Minibinder variants against UPF0473 protein GXX53_01210

The target is UPF0473 protein GXX53_01210 from Tissierellia bacterium.

Target sequence: MRDKIVLLDEMGNEVEFEVVMKFGLDDSDYAVLLPVDDLENEMFLRFEIDENGKPILVPLDEYDKEYEVVKETYEEFKRERLQ

Starting binder sequence: KVREYNDSNTIRAIGQEIEEDDGILTIIRDLLYINEDGEESYYTVKIIIYKDGNKLLAEAEIIAQDDEVSEEDYYNVEFLIQLIEFILVRQFKQ

Here is the predicted structure of the unmutated complex.
Amino acid sequence: MRDKIVLLDEMGNEVEFEVVMKFGLDDSDYAVLLPVDDLENEMFLRFEIDENGKPILVPLDEYDKEYEVVKETYEEFKRERLQ
Amino acid sequence: KVREYNDSNTIRAIGQEIEEDDGILTIIRDLLYINEDGEESYYTVKIIIYKDGNKLLAEAEIIAQDDEVSEEDYYNVEFLIQLIEFILVRQFKQ
């Protein structure tokens, strides 16, 4: 099972998101978030601590090597689960 | 060295108030959290969305919660609130 986030839109309709994967790689922690109604729009986030010591989630830049490493890690986990 | 985390929890918005003043968006959300054992707890979160230079940022604070919530549930709620902050920032991006 996966973490599920259900929010409300402006009309009061439920909008659902899933955290499809959470993992650590080296010294960093990452999350993959997916809108349930858009299964091809995964969002890749890095866990960070801001300048005030507050934890935040920062989207990865798709042009960085880190993005490709995190995306490939997720794709590999998907392949292992789909068999 | 991949360390996978396999928690499975639900957080659901059950009510909200939204105010906008001087470019600062303030959202008060009532949240229902359901842990892996099916135990429910309620939280009220104040989320402020604002611009800092070129960036749109969010800050969240739990302003009310059920009595006697476990430390584990509280930490999981804090994590899920950070995801909610990110989702909201993305929705209000121009």

All structures and effects on binding here are computed, so they are plausible estimates and not measurements.

1. The change R12->K is predicted to be neutral relative to the starting design. On the binder's second strand, either residue lies against target V6 and forms a salt bridge with target E14, so a long, positive side chain of either kind seems to serve. A hydrogen bond from binder S8 to the backbone of target R2 disappears at no evident cost. The starting design remains the incumbent.

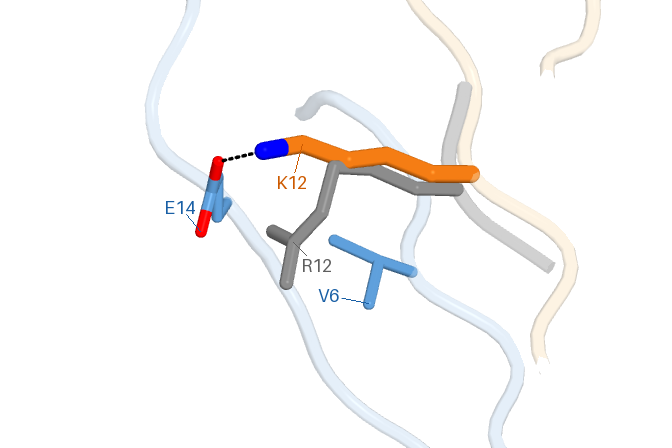
Binder R12->K beside target V6 and E14, with the old side chain in gray, the new one in orange and target residues in blue. Throughout, dashed lines are the polar contacts of just the one model drawn; the description keeps to bonds found in a majority of the models.

2. With Y5->W, the modelled interaction gets stronger. This first-strand position keeps its backbone hydrogen bond with target K22 and its packing against target K22, F23 and D29, while giving up contact with target G24 and a hydrogen bond to target D29. The broader indole ring may cover this surface well enough to outweigh those losses. Elsewhere, binder D7 and Q82 gain hydrogen bonds to the backbones of target D3 and L57, respectively. This variant becomes the incumbent.

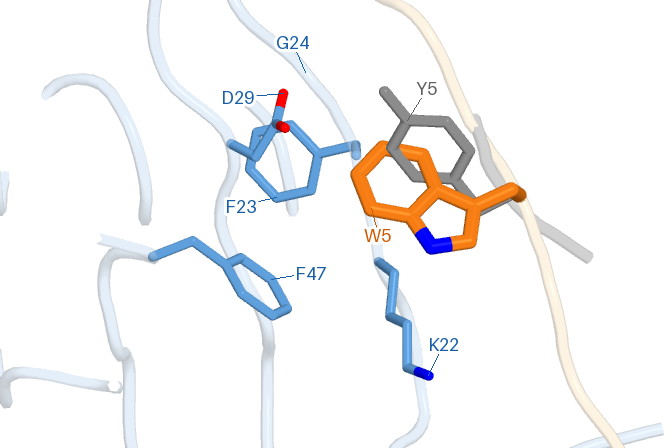
Binder Y5->W with target K22, F23, G24, D29 and F47.

3. E4->K/F79->T is predicted to be strongly deleterious. In the incumbent, binder E4 on the first strand touches target F77 and pairs with target R81, while binder F79 on the helix rests on target F47, P55 and L57. The variant cannot be placed reliably on the target, so its contacts are unknown. Charge repulsion at one site and lost aromatic packing at the other are both plausible causes. Neither change is kept.

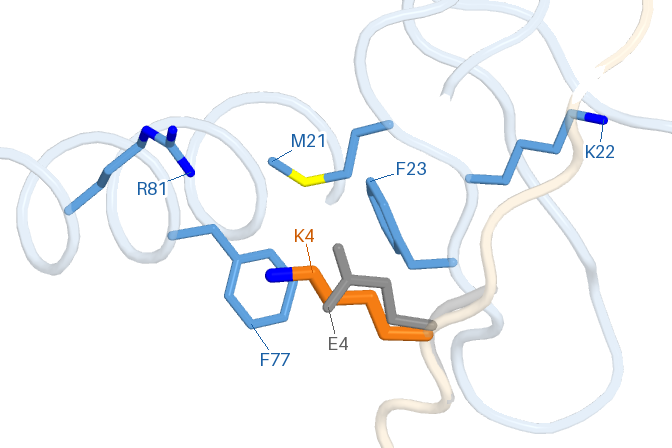
Binder E4->K with target M21, K22, F23, F77 and R81.

4. E78->Y leaves the modelled interaction about as strong as before. Binder E78, on the helix, has no consistent partner, whereas the tyrosine reaches target K54 and P55 and hydrogen bonds to the latter's backbone. Binder Q82 and L83 also add packing, but binder I87 loses target I5. The added contacts bring no clear predicted gain, and the incumbent stays.

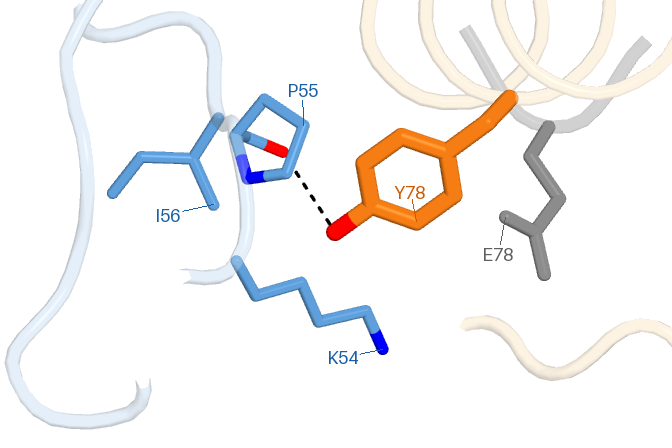
Binder E78->Y beside target K54, P55 and I56.

5. V2->I is computed to make little difference. In the loop at the binder's N terminus, both side chains lie against target F23 and T73. The extra carbon finds no new partner, suggesting that valine already supplies the hydrophobic surface this patch can use. Valine is retained.

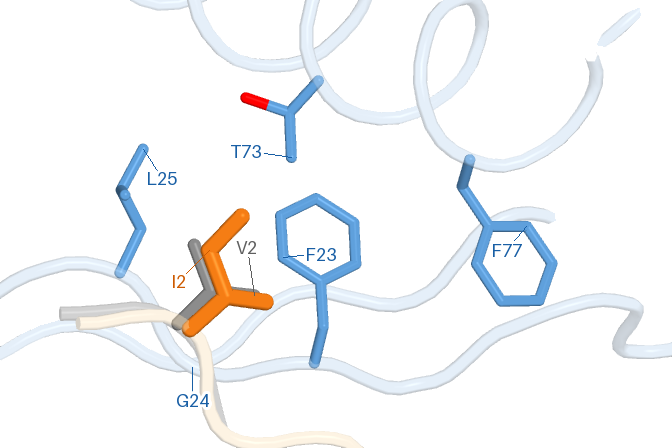
Binder V2->I near target F23, T73 and F77.

6. The A13->I/R90->W variant is expected to be a much weaker binder. Binder A13, on the second strand, shares a backbone hydrogen bond with target V6 and touches target L7. Binder R90, on the helix, hydrogen bonds to target N41 and leans on target M43. No dependable arrangement emerges for the variant. Isoleucine might crowd the paired strands, and tryptophan might fail to replace the flexible, polar arginine, but the effects cannot be separated. The incumbent is unchanged.

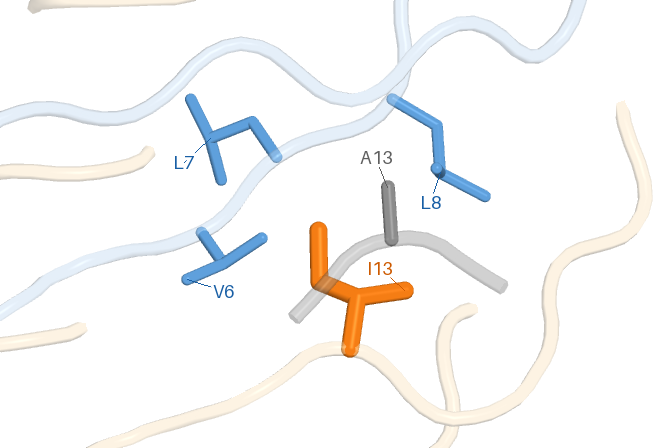
Binder A13->I alongside target V6, L7 and L8.

7. V2->A/A13->H is predicted to impair binding severely. The geometry of the complex is again too uncertain to read. Alanine at binder position 2 would offer less surface to target F23 and T73, and histidine at position 13 would put a ring where a methyl group meets target L7. Both variants that enlarge binder A13 fare badly, which suggests limited room, although each carries a second change. The pair is discarded.

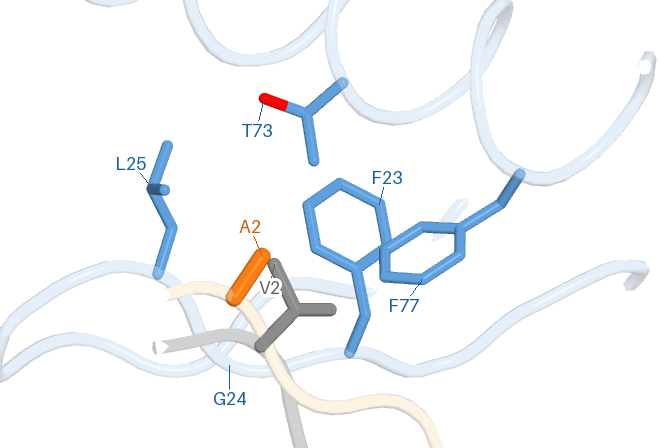
Binder V2->A near target F23, T73 and F77.

8. D7->G/R12->L is computed to be highly unfavorable. In the incumbent, binder loop residue D7 makes backbone hydrogen bonds with target R2 and D3 and a salt bridge with target K22, although it lies close to the like charge of target D3. The variant yields no trustworthy complex. Glycine may loosen the loop and cannot pair with target K22, while leucine cannot keep the salt bridge from binder position 12 to target E14. Either could matter, and the incumbent stands.

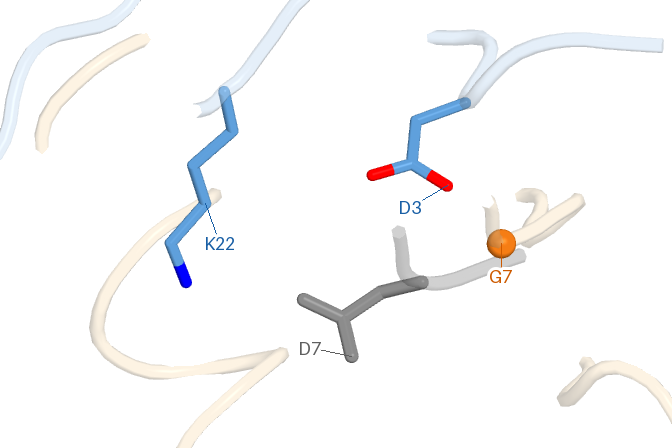
Binder D7->G with target D3 and K22.

9. D7->S/E19->K is predicted to be beneficial. Binder S7 hydrogen bonds to both target D3 and K22 and keeps the backbone pairing with D3. A neutral hydroxyl plausibly suits a site flanked by opposite charges, since it can engage both without the repulsion an aspartate meets. Binder position 19, on the second strand, has no persistent target contact before or after. The contacts thus point toward the serine, though the shift in overall charge may also contribute. Both changes carry forward.

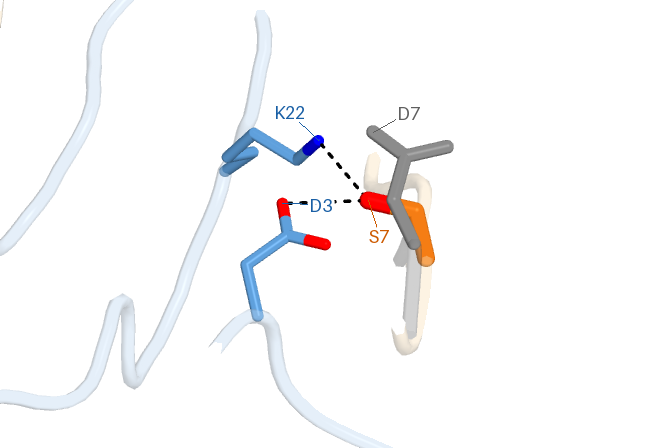
Binder D7->S with target D3 and K22.

10. The modelled interaction gets stronger with Y75->F/Q82->E, both on the binder's helix. Where Y75 has no stable partner, F75 settles against target I49 and P55, perhaps because a ring without a hydroxyl better suits that nonpolar patch. Binder E82 still touches target L57 but lacks the glutamine's hydrogen bond to the backbone of target P55. Binder E78 and F79 also gain contact with target P55, and binder W5 with target F47. The credit belongs to the pair, which enters the incumbent.

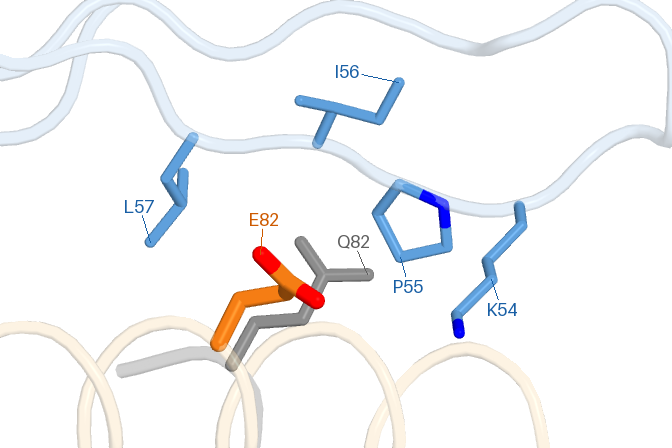
Binder Q82->E beside target K54, P55, I56 and L57.

11. R12->K/L83->A is predicted to improve binding. Binder K12 preserves the contacts with target V6 and E14. On the helix, L83 touches target I5 and L57, whereas A83 touches target L33. Binder F75 now reaches target F47, and binder F79 reaches target V19, so the smaller residue may let the helix seat its aromatic rings better. Since R12->K alone is predicted to be neutral in variant 1, the alanine is the likelier cause, though the background differs. This variant is the new incumbent.

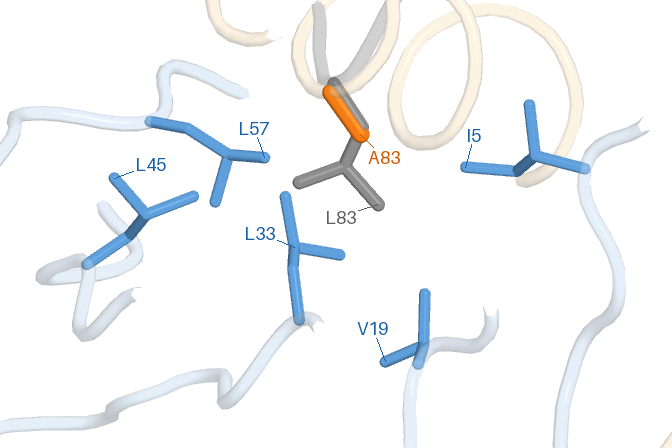
Binder L83->A among target I5, V19, L33, L45 and L57.

12. For E4->L/E82->H, the modelled interaction gets weaker. Leucine at binder position 4 keeps target F77 and adds target M21, but forfeits the salt bridge with target R81. Histidine at position 82 still lies against target I56 and L57, while the hydrogen bond that E82 now makes to the backbone of target L57 gives way to one with target P55. Losing either glutamate's polar interaction could outweigh the added packing. Both glutamates stay.

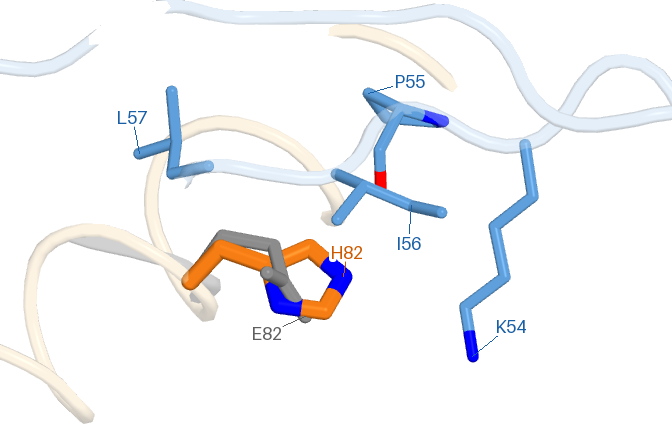
Binder E82->H beside target K54, P55, I56 and L57.

13. N6->Q/I87->Q is computed to be unfavorable. In the binder's loop, N6 only grazes target M1 and Q6 makes fuller contact, but neighboring S7 loses its backbone hydrogen bond with target D3. On the helix, I87 meets target L7 and F17, while Q87 keeps only F17. A polar amide probably suits this hydrophobic patch poorly, although the disturbed loop may share the blame. The incumbent is retained.

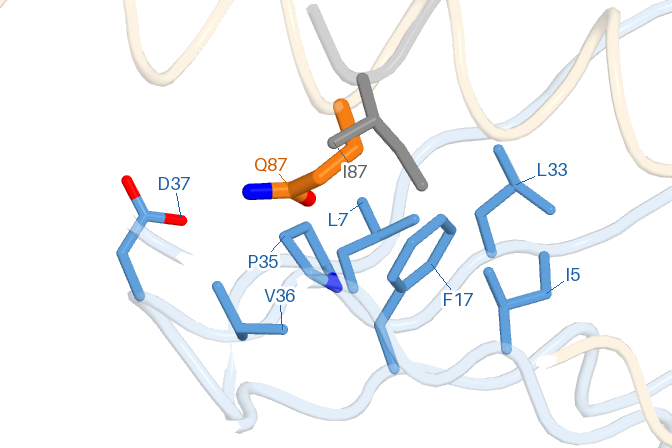
Binder I87->Q with nearby target residues, including I5, L7, F17 and L33.

14. A much weaker binder is expected from K12->R/L80->V. Arginine keeps the contacts with target V6 and E14, while shortening helix residue 80 preserves contact with target I5 but loses target D3. Binder S7 and E82 lose hydrogen bonds to the target backbone, and binder F79 loses target V19. New contacts from binder Q16 and R29 do not compensate. Given variant 1, suspicion falls mainly on the valine, whose shorter, beta-branched side chain may shift or destabilize the helix. Neither change is adopted.

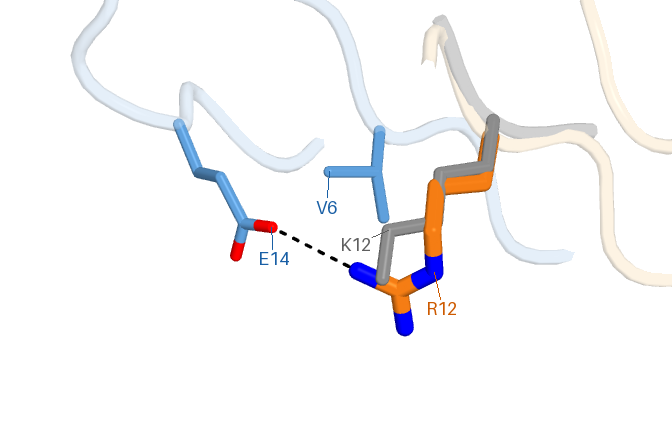
Binder K12->R beside target V6 and E14.

15. I11->A/L80->E is predicted to be severely deleterious. Binder I11, on the second strand, pairs through its backbone with target K4 and V6, and both it and binder L80 press on target I5. The variant has no reliably predicted binding mode. Together the changes would strip hydrophobic cover from target I5 and put a negative charge near target D3, either of which could explain the result. The incumbent stays.

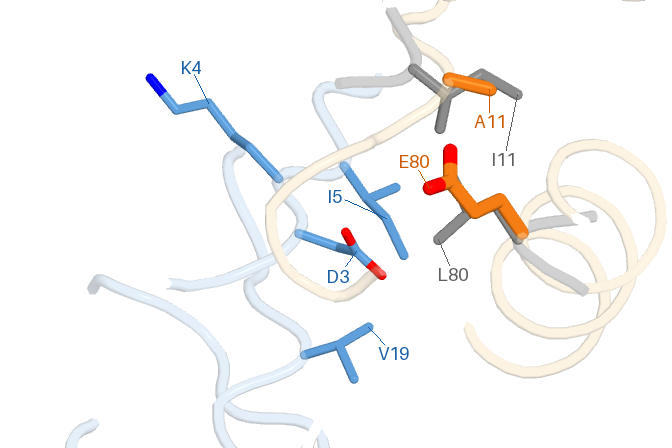
Binder I11->A/L80->E, laid onto the earlier design's pose, with target D3, K4, I5 and V19.

16. D52->E/F86->V is computed to be favorable. Binder position 52, on the fourth strand, makes no lasting target contact with either residue. On the helix, V86 keeps the phenylalanine's contacts with target L45 and P59 but drops target M43, and adjacent binder I87 regains target I5. As in variant 11, less bulk may let the helix fit better, although an indirect effect of E52 is not excluded. Both changes join the incumbent.

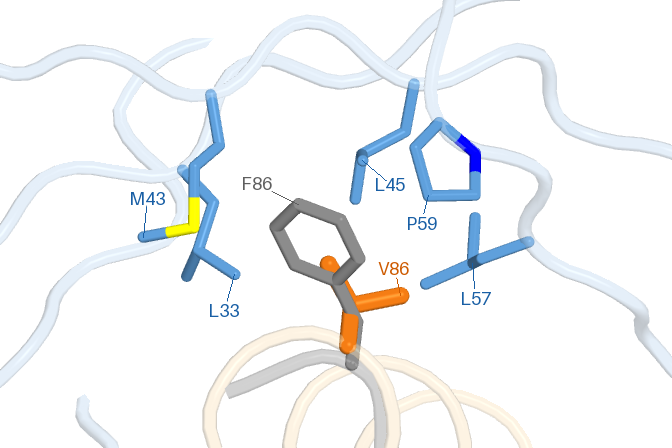
Binder F86->V among target L33, M43, L45, L57 and P59.

17. W5->Y/A83->L is predicted to impair binding. Both changes restore starting residues: binder Y5 recovers its hydrogen bond to target D29 but lacks the tryptophan's contact with target F47, and binder L83 presses on target I5 and L57, which alanine only brushes. Meanwhile, binder F75 loses target F47, I49 and P55. This fits the idea that W5, A83 or both help position the helix for aromatic packing. The incumbent is kept.

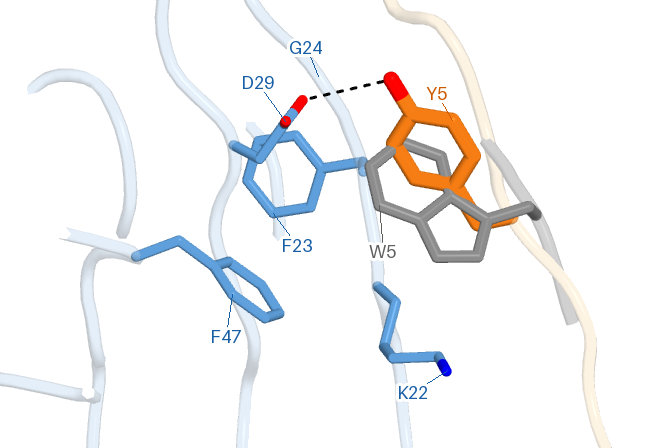
Binder W5->Y with target K22, F23, G24, D29 and F47.

The best design overall is variant 16, which carries Y5->W/D7->S/R12->K/E19->K/D52->E/Y75->F/Q82->E/L83->A/F86->V. Its interface is predicted with confidence, and it is expected to be a far stronger binder than the starting design.

Final binder sequence: KVREWNSSNTIKAIGQEIKEDDGILTIIRDLLYINEDGEESYYTVKIIIYKEGNKLLAEAEIIAQDDEVSEEDYFNVEFLIEAIEVILVRQFKQ

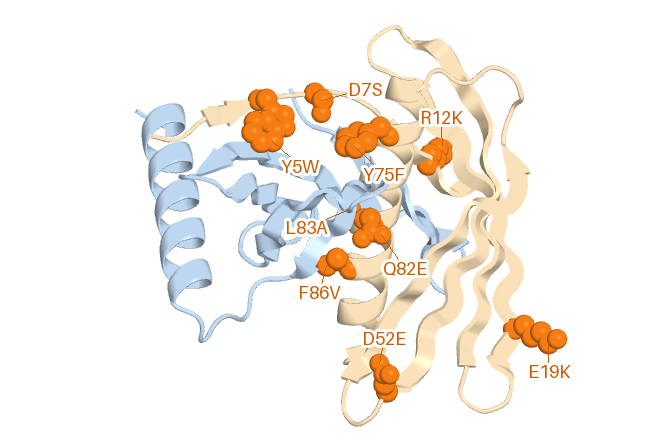
The whole final complex, with the target in pale blue, the binder in pale orange and side chains that differ from the start as orange spheres.

The predictions favor a binder that pairs two strands with the target's backbone and lays a helix across its hydrophobic surface. On the first strand, binder R3 and W5 pair with target G24 and K22, and R3 forms a salt bridge with target D29. Tryptophan is preferred to tyrosine at position 5, the only predicted gain traced to a lone change. On the second strand, binder I11 and A13 pair with the stretch from target K4 to V6. The favored pattern there is hydrophobic at 11, positive at 12 to meet target E14, and small at 13. In the loops, valine and isoleucine serve equally at binder position 2, and a small, neutral hydrogen bonder appears to suit position 7.

On the binder's helix, the predictions favor a mix of large and small nonpolar residues. F75 and F79 cover target F47 and P55, while binder L80, I84 and I87 cover the patch around target I5 and L7. The smaller binder residues A83 and V86 may leave room for that fit. Binder E82 and R90 add hydrogen bonds to target L57 and N41, respectively.

The changes to avoid are inferred from paired edits, so each is tentative: enlarging binder A13, shrinking I11, shortening F79 or L80, putting polar residues at 79, 80 or 87, and removing the negative charge at 4 or the positive charge at 12. Extra contacts alone, as with tyrosine at binder position 78, do not ensure stronger predicted binding.